# Substitutions in a nanobody against dynein light chain

The target is dynein light chain from Magnoliopsida.

Target sequence: MENRREGDAKGEKAPEPQEKQKRKTQEGCSASGGTAGVRASQGKVCIRAADMPAKMQMRAFRCAQEVLAGMPKLESKRLAQTLKKEFDSRCGPAWHCIVGTSFGSYVTHSLGGFLYFSIDKVHILLFKTAVERLEP

Starting nanobody (both chains are numbered sequentially): QVQLVESGGGLVQAGGSLRLSCAASGSTVSSNAMGWYRQAPGKQRDFLAVIYTMGITAYADSVKGRFTISRDNAKNTAYLQMNSLKVEDTAVYYCAADDFGGAEYDYWGQGTQVTVSS

A model of the two together, with the target as the first chain:
């Protein structure tokens, strides 16, 4: 499990404040969908906020575009489940994903583990939290 | 050094079937998202199918129901079963792997030609 900054289970983790400060430098839209030389979908990818390495962001975009390529109608739970499970498997738990066309959110997340983006009208919030075992 | 080698392409009549193979070395198919793509002459490379590390699959709408992606971890090989082939499926087919865990780059095979005749 990877935590940047304190990353530990010392009580409630404060919201990571830098995601708003990084928003201006990472906000943007791409007609190519963010995957170089490969077209998985015609959807326009827009970064809304990010605290995540660029390579991980690109993988989230591609995964979302690939899943959406076979969805004539949005199946929000299936997209969220796929992203969450793939990131848990690749990066370790605990990832969370919310997909919809209209929602508010305010979350606490691990440093380097936050991405809010959209593909056309589909908004995707993907973020990581620390795991603390509460067993005897 | 991850290497991917596609095989199983060739000439087939419309309505027929082919199974493509993607043999991997230097990494395991179970630790990568494995995908299949194709590129027709003069067109961009199009997504077809992916199998993610936890076994969840996704397909482009144009091939859903006709193509099936799978993997055999013991043979370190991913497959694309293509049924009900159409002339418009004629393309070079590429296997790709995404090794996220070690900051490895995306890997592509050399491609295998599939030609569907009417």
């Amino acid at each position: 499990m990877e935590n940047r900054r304190e990353g530990d289970a010392k009580g409630e983790k404060a919201p990571e404040p830098q995601e708003k400060q990084k928003r201006k430098t990472q906000e943007g839209c791409s007609a190519s969908g963010g995957t170089a030389g490969v077209r998985a979908s015609q959807g326009k990818v827009c970064i809304r906020a990010a605290d995540m390495p660029a390579k991980m962001q690109m993988r989230a975009f591609r995964c979302a575009q690939e899943v959406l390529a076979g969805m004539p109608k949005l199946e929000s739970k299936r997209l969220a489940q796929t992203l969450k499970k793939e990131f848990d498997s690749r990066c370790g738990p605990a990832w969370h994903c919310i997909v919809g066309t209209s929602f508010g959110s305010y979350v606490t997340h691990s440093l380097g583990g936050f991405l809010y983006f959209s593909i056309d009208k589909v908004h995707i919030l993907l973020f990581k939290t620390a795991v603390e075992r509460l067993e005897p | 050094q991850v290497q991917l080698v596609e095989s199983g392409g060739g000439l087939v009549q419309a309505g027929g079937s082919l199974r493509l193979s993607c043999a991997a070395s230097g990494s395991t198919v179970s630790s990568n998202a494995m995908g299949w793509y194709r590129q027709a002459p003069g067109k961009q490379r199009d997504f077809l199918a992916v199998i993610y590390t936890m076994g969840i699959t996704a397909y482009a709408d144009s091939v859903k129901g006709r193509f099936t992606i799978s993997r055999d971890n013991a043979k370190n090989t991913a497959y694309l079963q293509m049924n009900s082939l159409k002339v418009e499926d004629t393309a070079v087919y590429y296997c790709a792997a995404d090794d996220f865990g070690g900051a490895e780059y995306d890997y592509w095979g050399q491609g295998t030609q599939v030609t569907v005749s009417s």

All structures and binding effects described here, however plausible, are computed and have not been measured.

## The CDRs and the target helices

The first variant is T57R/D99Y. In the starting design, T57 of CDR2 makes a backbone hydrogen bond to target R78, and D99 of CDR3 grazes target R59 and R90. The predicted affinity conferred by T57R/D99Y trails far behind that of the starting design, which remains the incumbent. No reliable pose emerges. Adding a positive charge and removing a negative one may both be unfavorable near these arginines, but their effects cannot be separated.

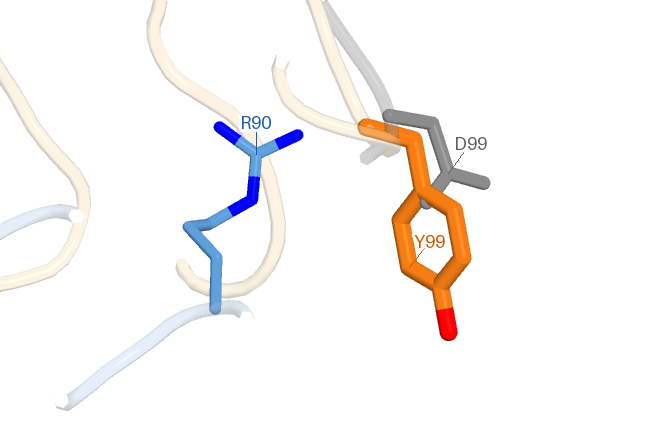
D99Y is shown near target R90 on the earlier design's pose, with the old side chain gray, the new one orange and target residues blue. These views use one predicted model apiece and draw its polar contacts as dashes; the text follows the consensus of the predictions, so the two can differ.

M34V changes a CDR1 residue that has no persistent contact with the target. If we introduce M34V, what the model shows is tighter binding, and the variant becomes the incumbent. V34 makes no steady contact either, and binder F100 loses its packing against target M56, so the contacts do not explain the gain. This position usually faces the nanobody core, where a smaller, branched side chain might alter how the loops are supported.

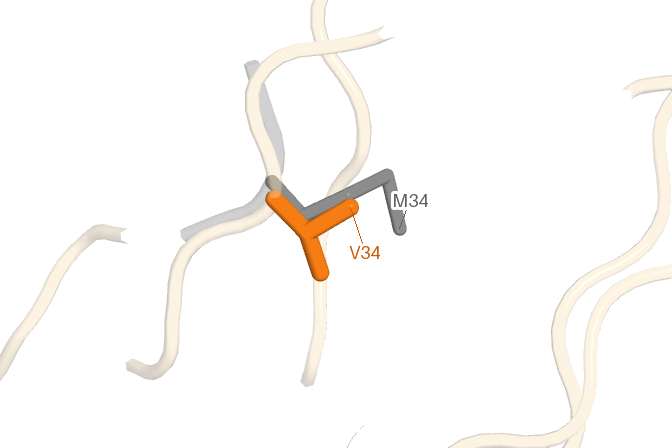
M34V is shown with no target residue close enough to be drawn.

T53H/G101W alters CDR2 and CDR3. Binder T53 hydrogen-bonds to target E86 and S89 and packs against E86 and R90, while binder G101 has no steady contact. Predicted binding with T53H/G101W worsens sharply, and the pair is dropped. The complex cannot be modelled with confidence, leaving no contacts to show which substitution is responsible, or why.

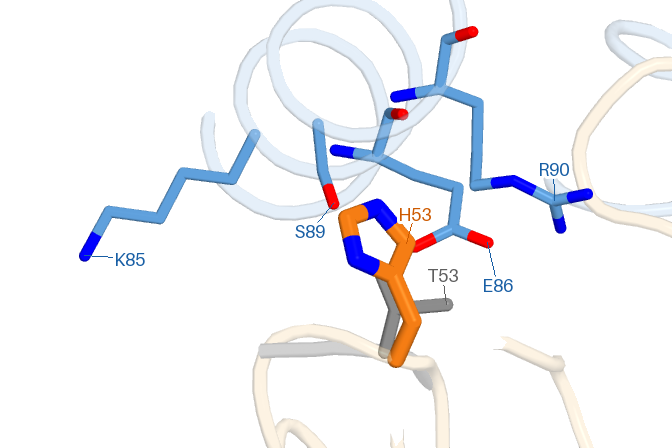
T53H is laid onto the earlier design's pose beside target K85, E86, S89 and R90.

Y52T/Y105L replaces two tyrosines that both hydrogen-bond to target E66. Y52 of CDR2 also packs against target C63, T82 and E86, and Y105 of CDR3 against target R62. The computed affinity conferred by Y52T/Y105L falls far below the incumbent's. No dependable pose is found. Threonine is probably too short to span the same site and leucine has no hydroxyl, so E66 may lose both partners.

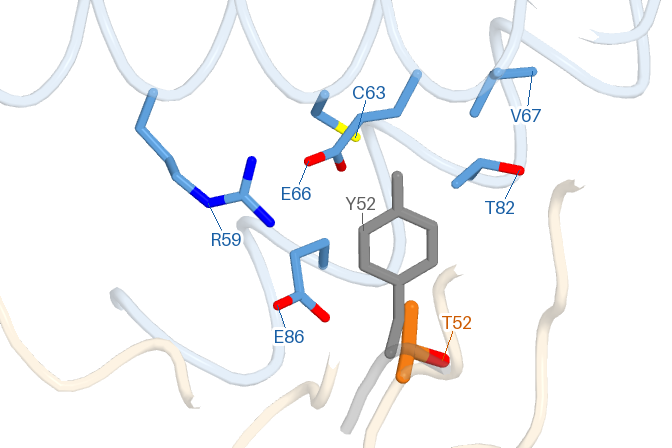
Y52T is laid onto the earlier design's pose among target C63, E66, V67, T82 and E86.

## CDR1, CDR3 and their surroundings

In A33S/G101F, the CDR1 residue A33 only brushes target E86 and R90, and G101 of CDR3 has no lasting contact. Introducing A33S/G101F gives tighter predicted binding, and both substitutions join M34V in the incumbent. S33 remains marginal, whereas F101 packs against target R90 and C91. Elsewhere, binder F100 regains target M56 and binder D99 forms a backbone hydrogen bond to target K55, although binder Y105 stops packing on target R62. Added nonpolar surface at 101 is a plausible source of the gain, but a contribution from S33 is not excluded.

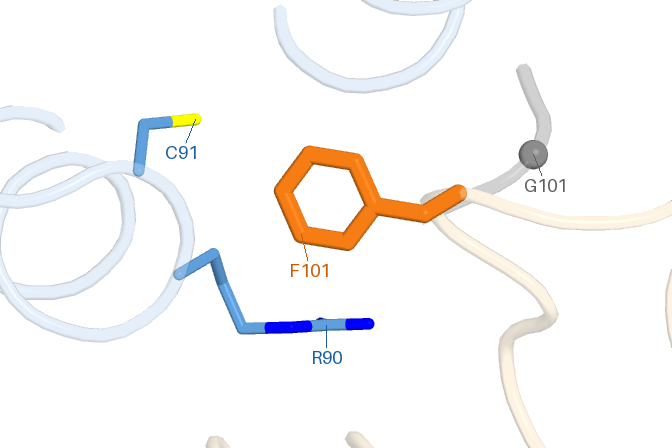
G101F is shown beside target R90 and C91, with the old binder laid onto the new pose.

S33N/F100Y pairs the peripheral S33, near target E86 and R90, with binder F100, which nestles among target M56, R59, F87, R90 and C91. Modelled binding with S33N/F100Y worsens greatly, and the incumbent is kept. The variant has no convincing pose. The F100 site is lined by hydrophobic residues and arginine side chains and may have neither room nor a partner for a hydroxyl, though the larger N33 could also interfere.

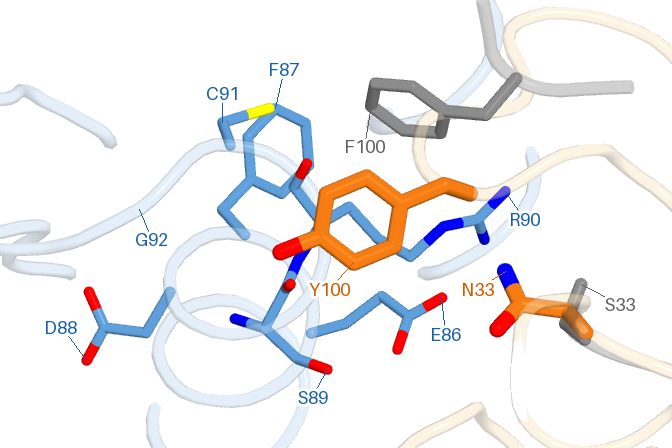
F100Y and S33N are laid onto the earlier design's pose near target E86, F87, R90 and C91.

S31D changes a CDR1 serine that lies just within reach of target R90. The predicted affinity conferred by S31D trails that of the incumbent, so serine stays. D31 and binder D99 each gain a backbone hydrogen bond to R90, and binder F101 and A103 pack against target M56 and M58, respectively. However, D99 loses its backbone hydrogen bonds to target K55 and R59, and binder G102 loses its own to K55. The acid forms no salt bridge, and the accompanying rearrangement of CDR3 appears to cost more than it returns.

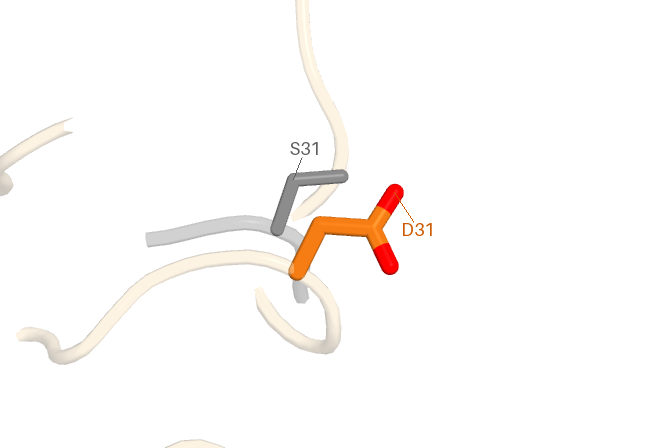
S31D is shown without target residues, none being near enough to draw.

I56H/A103W changes I56 of CDR2, which rests on target T82 and K85, and A103 of CDR3, which grazes target K55. If we introduce I56H/A103W, we can expect much looser binding, and neither substitution is retained. No trustworthy pose results. A polar ring may be a poor replacement for an aliphatic group against threonine and the lysine stem, or tryptophan may crowd CDR3.

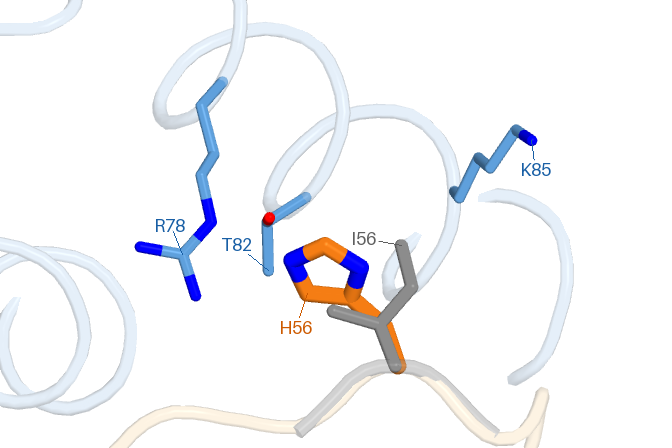
I56H is laid onto the earlier design's pose next to target R78, T82 and K85.

S31Q/D106W involves binder S31, at the fringe of target R90, and D106 of CDR3, which forms salt bridges with target R59 and R62. Computed binding with S31Q/D106W worsens by a wide margin, leaving the incumbent in place. The pose is unresolved. Exchanging a carboxylate for a bulky neutral ring beside these arginines is the likelier cause, although Q31 is not tested alone.

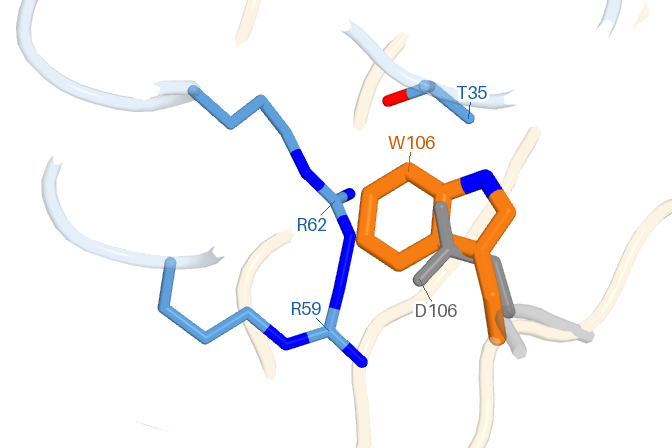
D106W is laid onto the earlier design's pose near target T35, R59 and R62.

## CDR2 and the neighboring CDR3 positions

M54A/G102S changes M54 of CDR2, which packs against target K85 and E86, and G102 of CDR3, whose backbone hydrogen-bonds to target K55. The predicted affinity conferred by M54A/G102S exceeds that of the incumbent, and both substitutions are carried forward. A54 still packs on K85 and now makes a backbone hydrogen bond to E86, while S102 only skims target K55 and R59. Binder K64 also no longer sits close to the like-charged target R78. A shorter side chain at 54 may let CDR2 settle against the helix, but neither substitution can be credited individually.

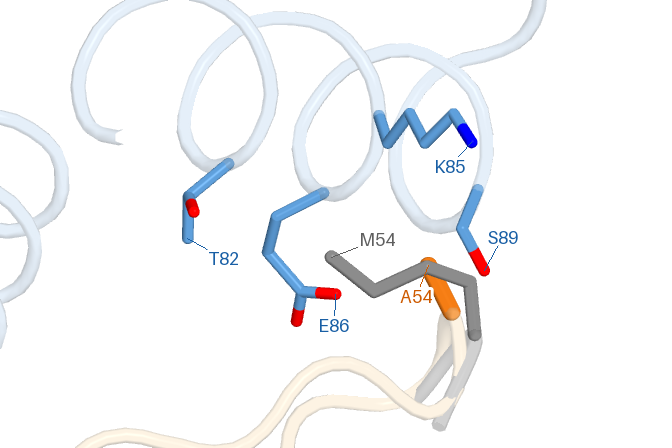
M54A is shown beside target T82, K85, E86 and S89.

V50Y/I56V alters two CDR2 residues: V50 packs against target E66, and I56 against target T82 and K85. Introducing V50Y/I56V leads to far looser predicted binding, and the variant is set aside. The model finds no secure pose. Tyrosine may overfill the space beside E66, which binder Y52 and Y105 already approach, and valine may offer too little surface at 56.

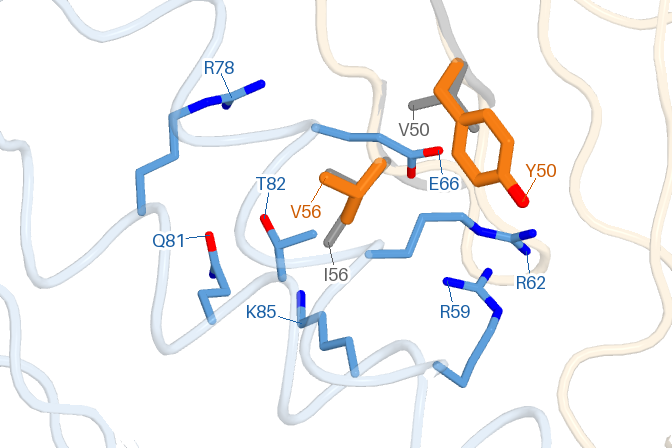
I56V and V50Y are laid onto the earlier design's pose near target R62, E66, T82 and K85.

Y52I/F101P replaces two binder aromatics. Y52 hydrogen-bonds to target E66 and the backbone of C63, and packs against target C63, V67, T82 and E86. In the present incumbent, F101 lies against target M56. Modelled binding with Y52I/F101P worsens severely, so both rings are kept. No credible pose is obtained. Isoleucine cannot make the tyrosine's side-chain hydrogen bonds, and proline may additionally distort CDR3.

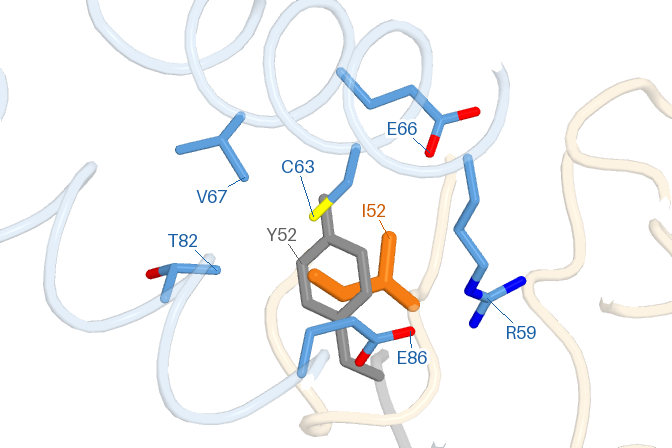
Y52I is shown among target C63, E66, V67, T82 and E86.

In T53Q/I56L, binder T53 hydrogen-bonds to target E86 and S89 and packs on R90, while binder I56 contacts target T82 and K85. The computed affinity conferred by T53Q/I56L roughly equals that of the incumbent, which stays. Q53 keeps the backbone bond to E86 and the packing on R90, and hydrogen-bonds to S89 and R90. L56 preserves the isoleucine contacts and adds target Q81, while framework Q44 loses its packing on target R39. Each replacement appears to supply much the same chemistry as the original.

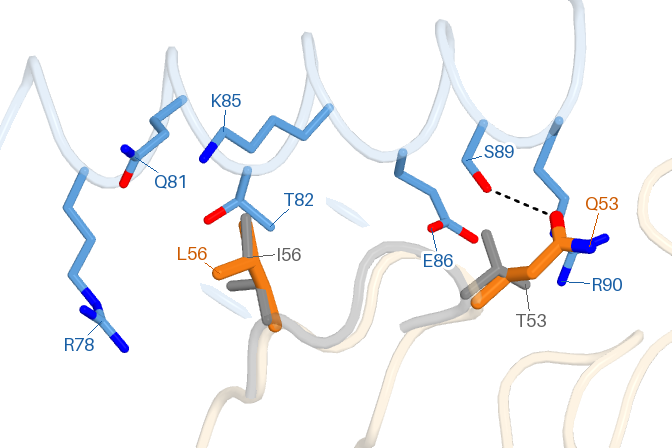
T53Q and I56L are shown along target Q81, T82, K85, E86, S89 and R90.

Y52H/T53Y changes adjacent CDR2 residues, with Y52 bonded to target C63 and E66, and T53 to target E86 and S89. If we introduce Y52H/T53Y, the model predicts much looser binding, and the incumbent is unchanged. The binder cannot be placed with confidence. Histidine probably lacks the reach of tyrosine at 52, and Y53 may be too large. Every replacement of Y52 accompanies a large predicted loss, although always alongside a second substitution.

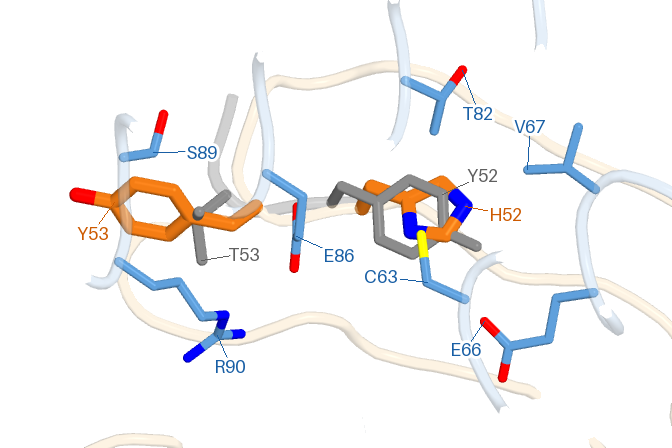
Y52H and T53Y are shown near target C63, E66, E86, S89 and R90.

T53H/F101W changes binder T53, which engages target E86, S89 and R90, and binder F101, which packs on target M56. Predicted binding with T53H/F101W approximately holds, and the incumbent is retained. H53 keeps the backbone bond to E86 and the hydrogen bond to S89, and packs against S89 and R90. W101 takes over the M56 contact. These same two residues accompanied a large predicted loss before A33S, M54A and G102S were present, so their tolerance seems to depend on the surrounding loops.

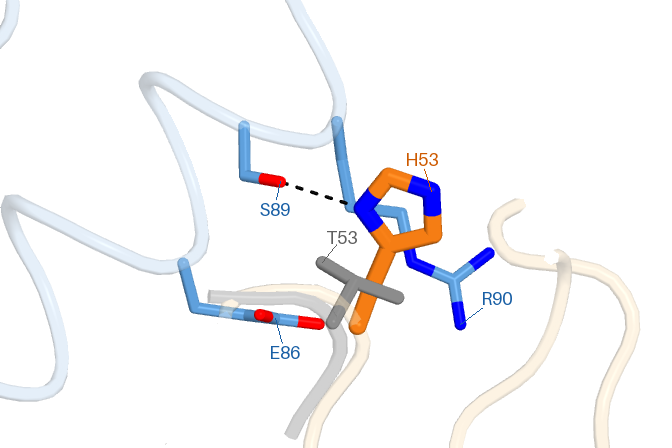
T53H is shown beside target E86, S89 and R90.

## CDR3 beside target R62 and E66

E104H/Y105W changes binder E104, in glancing contact with target G34, T35 and R62, and binder Y105, which packs on R62 and hydrogen-bonds to target E66. The predicted affinity conferred by E104H/Y105W lags far behind the incumbent's, and the pair is not adopted. H104 makes a backbone hydrogen bond to R62 and W105 still packs there, but the bond to E66 disappears. Binder F100 also loses its packing against target R59, F87 and C91. Losing the hydroxyl, the negative charge or both may shift CDR3 enough to unseat F100.

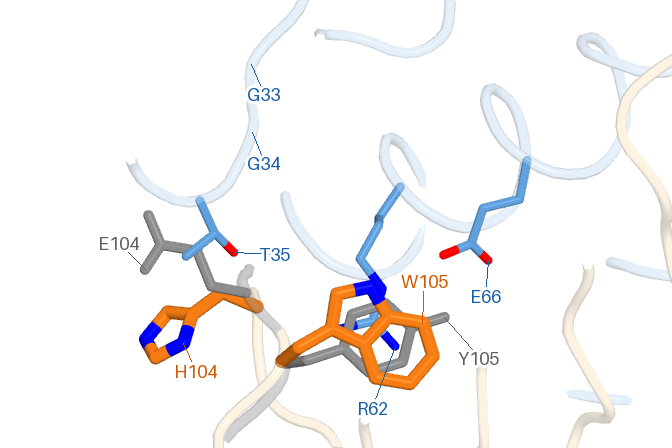
E104H and Y105W are shown near target G34, T35, R62 and E66.

## The interface as a whole

The best design carries A33S/M34V/M54A/G101F/G102S. Its interface is modelled with confidence, and its predicted binding is far better than that of the starting nanobody.

Final sequence: QVQLVESGGGLVQAGGSLRLSCAASGSTVSSNSVGWYRQAPGKQRDFLAVIYTAGITAYADSVKGRFTISRDNAKNTAYLQMNSLKVEDTAVYYCAADDFFSAEYDYWGQGTQVTVSS

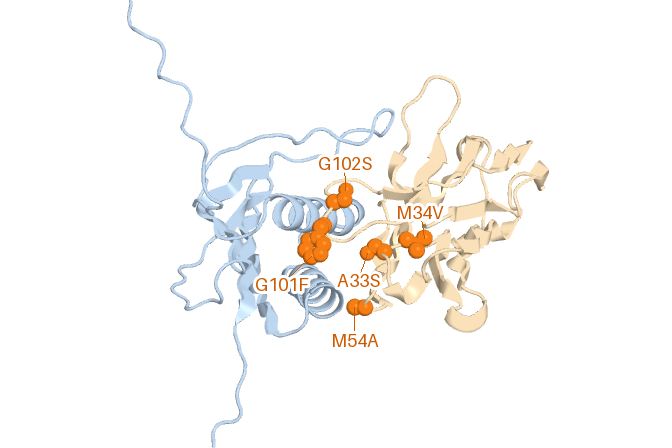
The final complex is shown with the target pale blue, the binder pale orange and the side chains that differ from the start as orange spheres.

The predictions favor a binder that meets the target helices with well-fitted aromatic residues: Y52 between target C63, V67, T82 and E86, F100 among target M56, R59, F87, R90 and C91, and Y105 against target R62. Both tyrosines hydrogen-bond to target E66. Acidic CDR3 residues complement the basic surface, with D98 bridging target R59, R62 and R90, and D106 also appears worth keeping. Framework R45 and D46 hold the target loop at G37 to R39 through backbone hydrogen bonds and a salt bridge, though neither is varied here.

Other binder positions allow some choice. In the final background, the models accept threonine, glutamine or histidine at 53, isoleucine or leucine at 56, and phenylalanine or tryptophan at 101. They favor valine at 34 and, as a pair, alanine at 54 with serine at 102. They disfavor aspartate at 31 and, on evidence from paired substitutions, replacing either tyrosine, adding a hydroxyl at 100, adding bulk at 50 or 103, and removing acids near the target's arginines.